Notebook: substitutions in a nanobody against a Salmonella inner membrane protein

Target, putative inner membrane protein from Salmonella enterica (possibly one domain of it): MLSLTPDALNLSGNDFFKFWVSGNQRDKLRAGVYLLGVEDATENKLWCGYALFKTLTLNELVYVSLKNKTNEELSSRAAELIINKLIEYPCNI

Starting nanobody, the first parent sequence: DVQLQESGGGLVQAGGSLRLSCAASGSVTSMYYIGWWRQAPGKEREFVARILRSGSIKLADSVKGRFTISIDSAENTLALQMNRLKPEDTAVYYCFAVYTAQYWGQGTQVTVSS

Structure prediction before any mutation:
């Protein structure tokens, strides 16, 4: 379902994940750009990747986190669900 | 900016209990993440326990069943109840939060004697 609207600030985890795993390449691209945007905006401020973290590996960690959630858990905002996984990796430890 | 201040550390015999507190200048319930990390001499900091803004709690496997993490909303503090302490729990314990940025407390020493 294409439920992205002009007020996409409320994109749910359900809709995000559906786009991310879709067979439709446009939907996959939209989800990928969304994910990168959240990662880029928060890296080095809320969480850190060491030099060992590549974008693909980081995305796999987020994928596994979301894949294991129920529909109820995925009803939260997609950005918050993504951030909740990323913040497990603090800076300067 | 958030300031975090730990208290409640000290010396205790193995099998004993301690309760750590972390006072915050910002609302603890507004933070994405608030929790405890610890660092033993010569080791890297390691995760102990945390609470997400959703209320979701996670503890390290090494402390499950012995430690309990909680928030006191009225006092705006984070607590770590540590029971059945072992010498291996000896470390400096740090309060840690993620809000507008990452914030660390100064740390409090916990020493468990055998």
């Amino acid at each position: 379902m294409l439920s992205l609207t002009p007020d996409a600030l409320n994109l749910s985890g359900n809709d995000f994940f559906k786009f991310w795993v879709s067979g439709n390449q446009r939907d996959k691209l939209r989800a990928g750009v969304y994910l990168l945007g959240v990662e880029d905006a928060t890296e080095n401020k809320l969480w850190c990747g060491y030099a060992l973290f590549k974008t693909l590996t980081l995305n796999e960690l987020v994928y596994v986190s979301l894949k294991n959630k129920t529909n109820e858990e995925l009803s939260s905002r997609a950005a918050e669900l993504i951030i909740n996984k990323l913040i497990e990796y603090p800076c300067n430890i | 900016d958030v300031q975090l201040q730990e208290s409640g550390g000290g010396l205790v015999q193995a099998g004993g209990s301690l309760r750590l507190s972390c006072a915050a200048s910002g609302s603890v319930t507004s933070m994405y993440y608030i929790g405890w990390w610890r660092q033993a001499p010569g080791k890297e900091r390691e995760f102990v326990a945390r609470i997400l803004r959703s209320g979701s709690i996670k503890l390290a496997d090494s402390v499950k069943g012995r430690f309990t993490i909680s928030i006191d909303s009225a006092e705006n503090t984070l607590a770590l109840q540590m029971n059945r302490l072992k010498p291996e729990d000896t470390a400096v314990y740090y309060c840690f939060a993620v809000y507008t940025a990452q914030y660390w407390g100064q740390g409090t020493q916990v020493t468990v004697s055998s």

Every structure and every effect below was computed by a prediction model, and none has been confirmed by experiment. Residues are numbered sequentially along each chain.

1. This variant carried V98→D, in CDR3 of the binder. In this model, the substitution appeared to leave the binder much worse at binding the target. In the parent sequence, V98 sat against L46 and I87 of the target, a nonpolar pairing. With D98 the model settled on no reliable placement of the binder, so there were no new contacts to compare. The likely reason is that a negative charge suits the greasy side chains of L46 and I87 poorly. The starting sequence remained the parent.

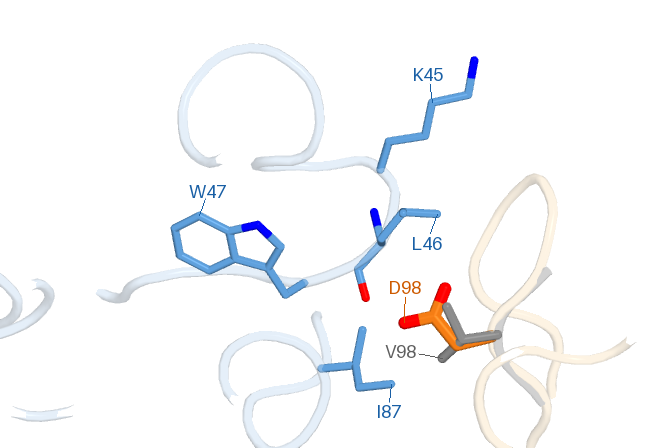
V98→D, with the old side chain in gray, the new one in orange and the target's K45, L46, W47 and I87 in blue. Here and below, any dashes link polar atoms that lie close in one sampled model; only those that persist from model to model count as bonds in the text.

2. Two substitutions were made together, Y33→F in CDR1 + Q102→Y in CDR3. Probably, the pair left the binder binding the target far less tightly. Y33 had rested on target I87. Q102 had done more: its backbone paired with the backbone of K45, its side chain hydrogen-bonded to the backbone of L46 and C91, and it also lay against L46, P90 and C91. No dependable interface was predicted for the variant. Tyrosine lacks glutamine's amide group, so loss of those side-chain hydrogen bonds may have mattered, but the pair does not show which substitution did the harm. The parent sequence was unchanged.

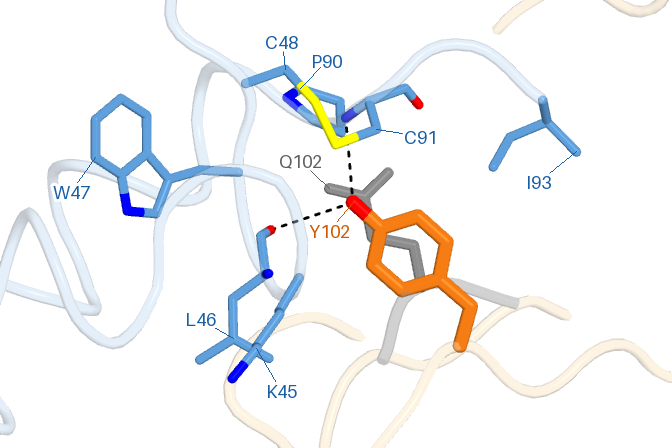
Q102→Y, drawn with target residues K45, L46, P90, C91 and I93 among its neighbors.

3. This variant joined F96→W + V98→M, both in CDR3. With these substitutions, the predicted affinity of the binder for the target fell. F96 had packed against target P90, whereas W96 lay against I93. M98 kept the contact with L46 but lost the one V98 had made with I87. The binder as a whole also took up a different pose. Both new side chains are larger and still nonpolar, so one inference is that this part of the interface had little room for extra bulk. The two effects were not separated, and the parent sequence stayed in place.

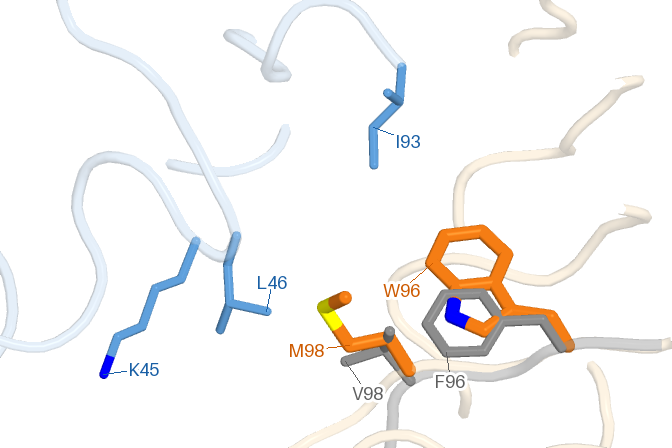
F96→W + V98→M, with target residues K45, L46 and I93.

4. Here R53→F in CDR2 was combined with F96→W in CDR3. In this model, the pair appeared to leave the binder much worse at binding the target. R53 had formed a salt bridge with target E80, and F96 had packed on P90. The variant's placement on the target was too uncertain for either new residue to be assigned contacts. Phenylalanine carries no charge and could not have replaced the salt bridge, which may explain part of the loss. The share due to W96 is unknown. The starting sequence was kept as the parent.

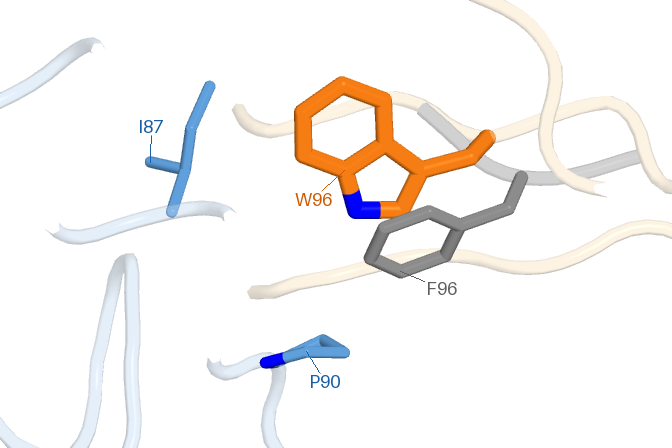
F96→W, with target residues I87 and P90.

5. Two small changes were made in CDR3, Y99→G + A101→G. Probably, they left the binder binding the target more tightly. Neither position had much to lose: Y99 had only grazed target L46, and A101 only K45 and L46, and both glycines did the same. The visible change was at their neighbor Q102, whose side chain gained a hydrogen bond to the backbone of K45 while losing the one to the backbone of L46 and its packing on P90. That exchange does not clearly explain the gain. Glycine makes a loop more flexible, which may have helped Q102 shift. The variant, with both glycines, became the parent sequence.

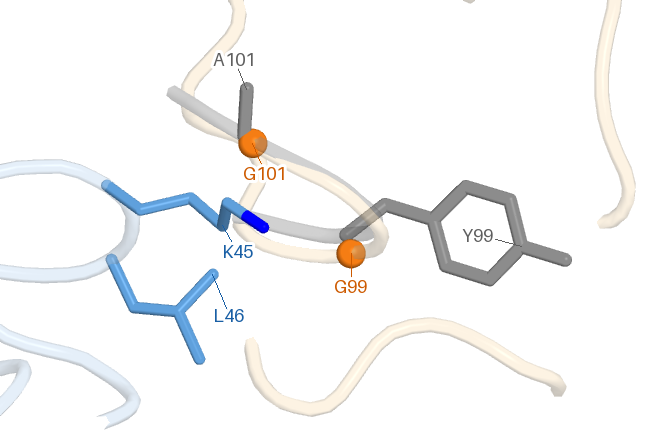
Y99→G + A101→G, with target residues K45 and L46.

6. This variant carried Y33→F in CDR1 + R53→M in CDR2. With the pair, the predicted affinity of the binder for the target fell sharply. In the parent sequence Y33 packed on target I87 and R53 held its salt bridge with E80. The model gave no trustworthy arrangement for the variant. Methionine is uncharged, so the salt bridge could not have survived, and this is a plausible cause. F33 was changed at the same time, however, and its part cannot be told apart. The parent sequence stood.

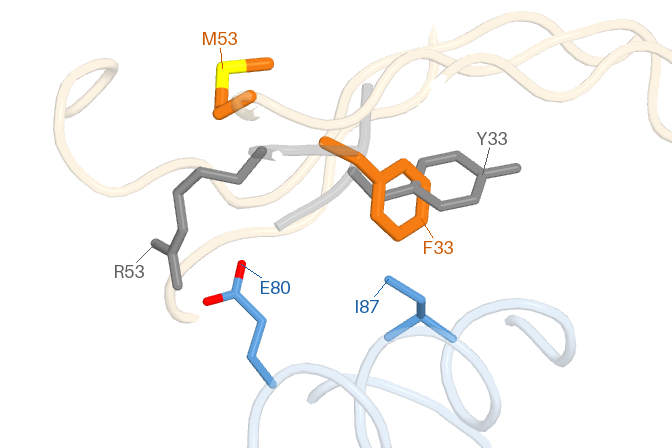
Y33→F + R53→M, with target residues E80 and I87.

7. Y32→W, in CDR1, was tried alone. In this model, the substitution appeared to leave the binder no better or worse at binding the target. Y32 had packed on L46 and I83 of the target; W32 kept I83 and exchanged L46 for E80. Q102 also regained its packing on P90. One large aromatic ring had replaced another, and the contacts gained and lost may roughly have balanced. The variant was not carried forward.

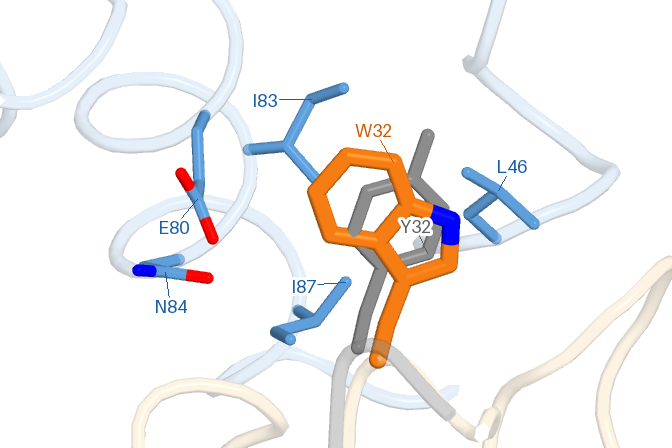
Y32→W, with target residues L46, E80, I83, N84 and I87.

8. Y32→H in CDR1 was paired with T100→D in CDR3. Probably, the two left the binder binding the target more tightly. H32 gave up the contact Y32 had made with target L46, kept its packing on I83 and gained a hydrogen bond to E80. D100, like T100 before it, only skimmed K45 and L46. The new hydrogen bond is the clearest candidate for the gain, though D100 may have contributed and was not tested separately. Both substitutions were carried into the new parent sequence, alongside G99 and G101.

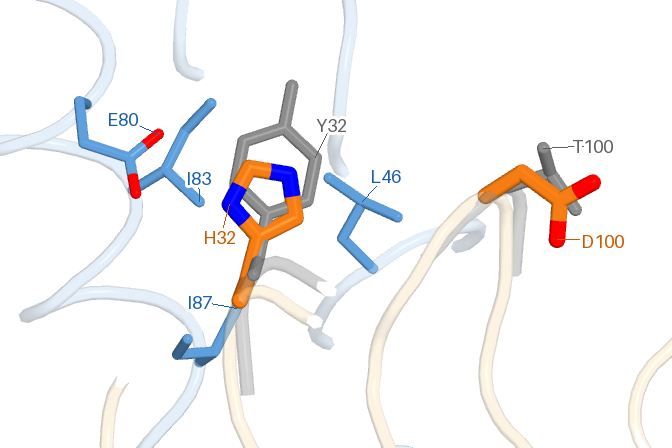
Y32→H + T100→D, with target residues L46, E80, I83 and I87.

9. Two CDR3 positions changed, F96→N + G101→E. With them, the predicted affinity of the binder for the target fell sharply. F96 had packed on target P90, while G101 had lain at the margin of K45 and L46. No firm pose emerged for the variant, so the fate of these contacts is unknown. Asparagine is polar and smaller than phenylalanine, and probably a weaker partner for P90, but E101 could equally have been responsible. The parent sequence was retained.

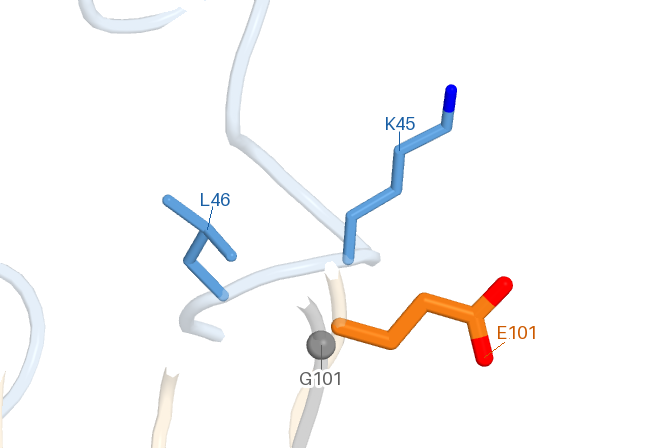
G101→E, with target residues K45 and L46.

10. This variant combined Y33→D in CDR1 with R50→H in CDR2. In this model, the pair appeared to leave the binder worse at binding the target. D33 stayed against target I87, where Y33 had been. R50 had made only slight contact with E88, and H50 made no lasting contact. The Q102 side chain exchanged its hydrogen bond to the backbone of K45 for one to the backbone of L46, and packed on P90 again. A charged side chain against nonpolar I87 is a likely weakness, though R50→H may have added to the loss. The parent sequence did not change.

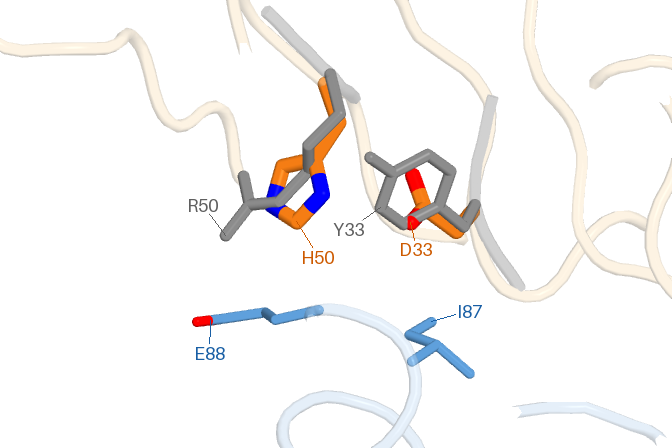
Y33→D + R50→H, with target residues I87 and E88.

11. R53→L in CDR2 was joined to D100→H in CDR3. Probably, the pair left the binder binding the target far less tightly. In the parent sequence, R53 formed the salt bridge with target E80 and D100 brushed K45 and L46. The variant's position on the target could not be predicted with confidence. Leucine cannot form a salt bridge, which fits the loss, but H100 also replaced an acidic residue near K45, and the two changes were not separated. The parent sequence was left as it was.

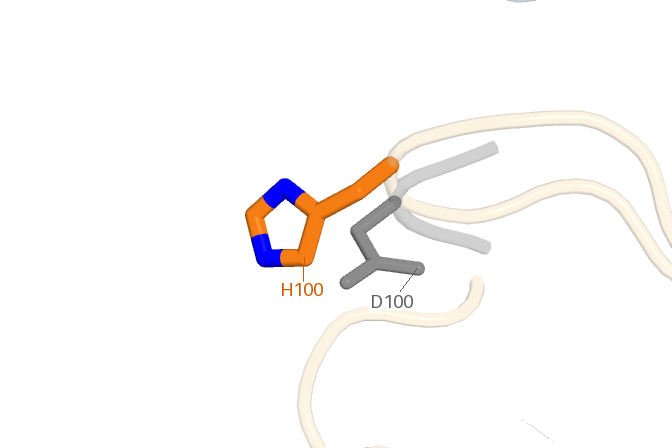
D100→H, with no target residue close enough to be drawn.

12. R53→Y, in CDR2, was made alone. With this substitution, the predicted affinity of the binder for the target fell sharply. The parent's R53 paired its positive charge with the negative charge of target E80. For Y53 the model offered no convincing interface. Tyrosine is polar and large but uncharged, so the likely loss was the salt bridge. As the only change, it tied the predicted drop to position 53 itself. The parent sequence kept R53.

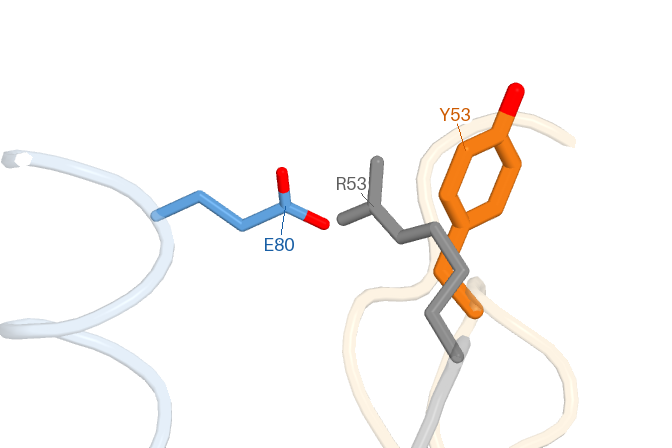
R53→Y, with target residue E80.

13. Y33→S, in CDR1, was also made alone. In this model, the substitution appeared to leave the binder much better at binding the target. Y33 had packed on target I87, and the much smaller S33 scarcely reached it. Elsewhere, K58 of the binder came close to K85 of the target, two positive charges that should repel each other. Neither change in contacts accounts for so large a gain. Perhaps the bulky tyrosine had been a poor fit here, but the contacts do not show it. S33 entered the parent sequence.

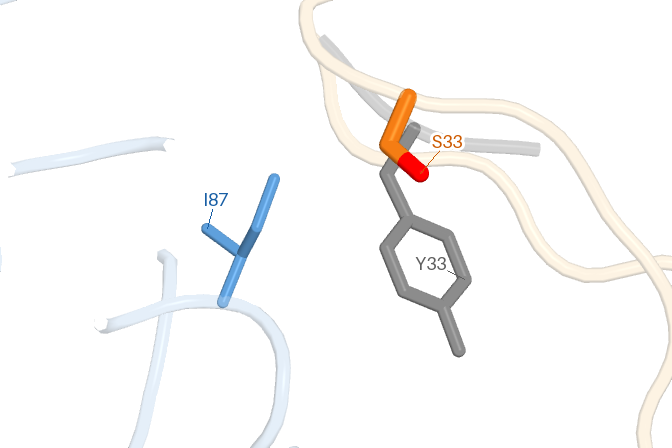
Y33→S, with target residue I87.

14. This variant carried S33→I in CDR1 + V98→I in CDR3. Probably, the pair left the binder binding the target far less tightly. S33 had barely met target I87, while V98 had packed on L46 and I87. The variant gave no settled pose. Isoleucine is nonpolar like valine but larger, so added bulk at one or both positions may have been unwelcome. Which position mattered more remains open. The parent sequence kept S33 and V98.

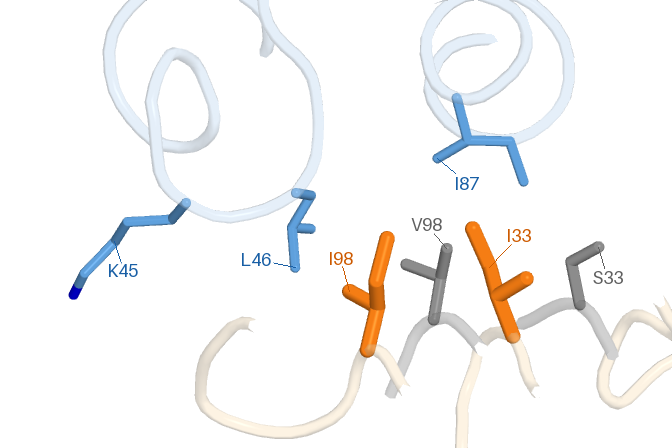
S33→I + V98→I, with target residues K45, L46 and I87.

15. H32→Y in CDR1 was combined with L52→E in CDR2. With the pair, the predicted affinity of the binder for the target fell sharply. Y32 packed on L46, E80 and I83 of the target but lost the hydrogen bond H32 had made to E80. E52 kept L52's packing on N84 and added a hydrogen bond to it, and binder R50 gained a salt bridge with E88. On contacts alone this looks like a fair exchange, so they do not explain the size of the drop. A negative charge at position 52, near a target helix that carries E80 and E88, may have been unfavorable. The parent sequence was unchanged.

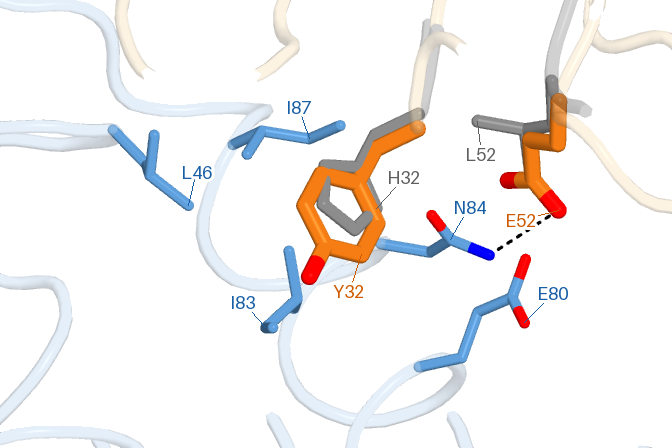
H32→Y + L52→E, with target residues L46, E80, I83, N84 and I87.

16. L52→F in CDR2 was joined to D100→T in CDR3. In this model, the pair appeared to leave the binder worse at binding the target. F52 packed on target N84 as L52 had, and T100 touched K45 and L46 as lightly as D100. The contacts therefore give no reason for the loss. The larger ring at position 52, or the missing negative charge near K45, could be involved. The parent sequence from the Y33→S variant was kept.

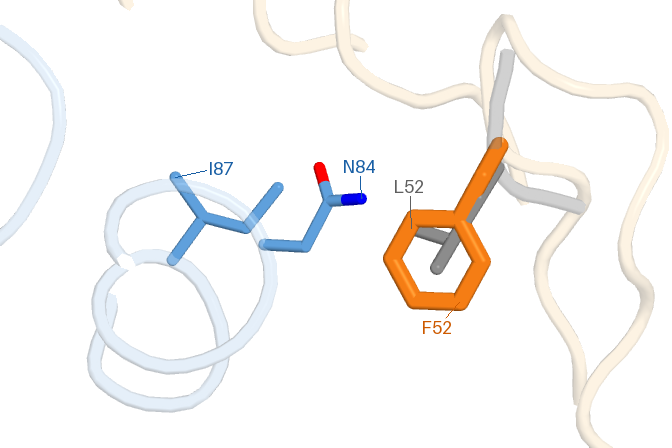
L52→F, with target residues N84 and I87.

The best design overall was thus the Y33→S variant, which carries Y32→H, Y33→S, Y99→G, T100→D and A101→G relative to the start. Its predicted binding is far better than the starting sequence's, and its modelled interface is confident.

Final nanobody: DVQLQESGGGLVQAGGSLRLSCAASGSVTSMHSIGWWRQAPGKEREFVARILRSGSIKLADSVKGRFTISIDSAENTLALQMNRLKPEDTAVYYCFAVGDGQYWGQGTQVTVSS

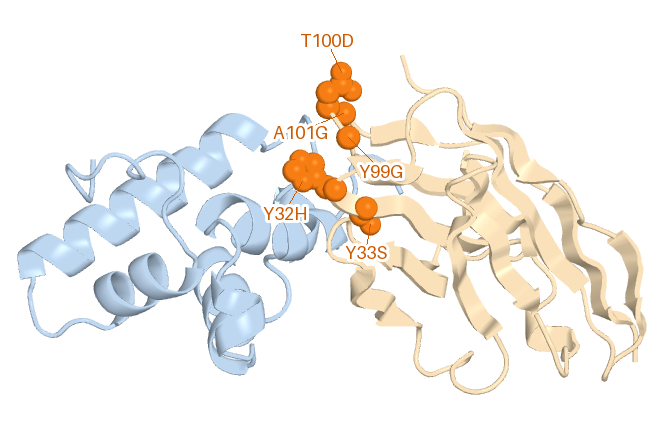
The whole final complex, with the target in pale blue, the binder in pale orange and the side chains that differ from the start as orange spheres.

What this target wants from a binder, as far as the predictions go, is a positive charge facing E80, compact nonpolar side chains over L46, I87 and P90, and a glutamine that can reach the exposed backbone of K45 and C91. R53 is the best supported: F, M, L and Y all coincided with large predicted losses, and Y did so alone. Lysine was not tried there.

The predictions favor valine at 98, where D alone was strongly unfavorable and M and I did poorly in pairs. They also favor phenylalanine at 96 and glutamine at 102, with less certainty, since their replacements were always tested in company. Leucine at 52 is favored over E or F with the same reservation.

In CDR1, a small polar serine at 33 is strongly favored over tyrosine; F, D and I all appeared in losing pairs. Histidine at 32 can hydrogen-bond to E80 and is probably useful, while tryptophan there was no improvement on tyrosine. In CDR3, glycines at 99 and 101 are favored as a pair, and aspartate at 100 is tentatively preferred.

W37 and W104, which pack on P90 and I93, and K58, which forms a salt bridge with E88 but sits close to K85, were never varied, so their importance is untested. The main things to avoid are an uncharged residue at 53, an acidic one at 98, and added bulk at 33 or, less certainly, at 98.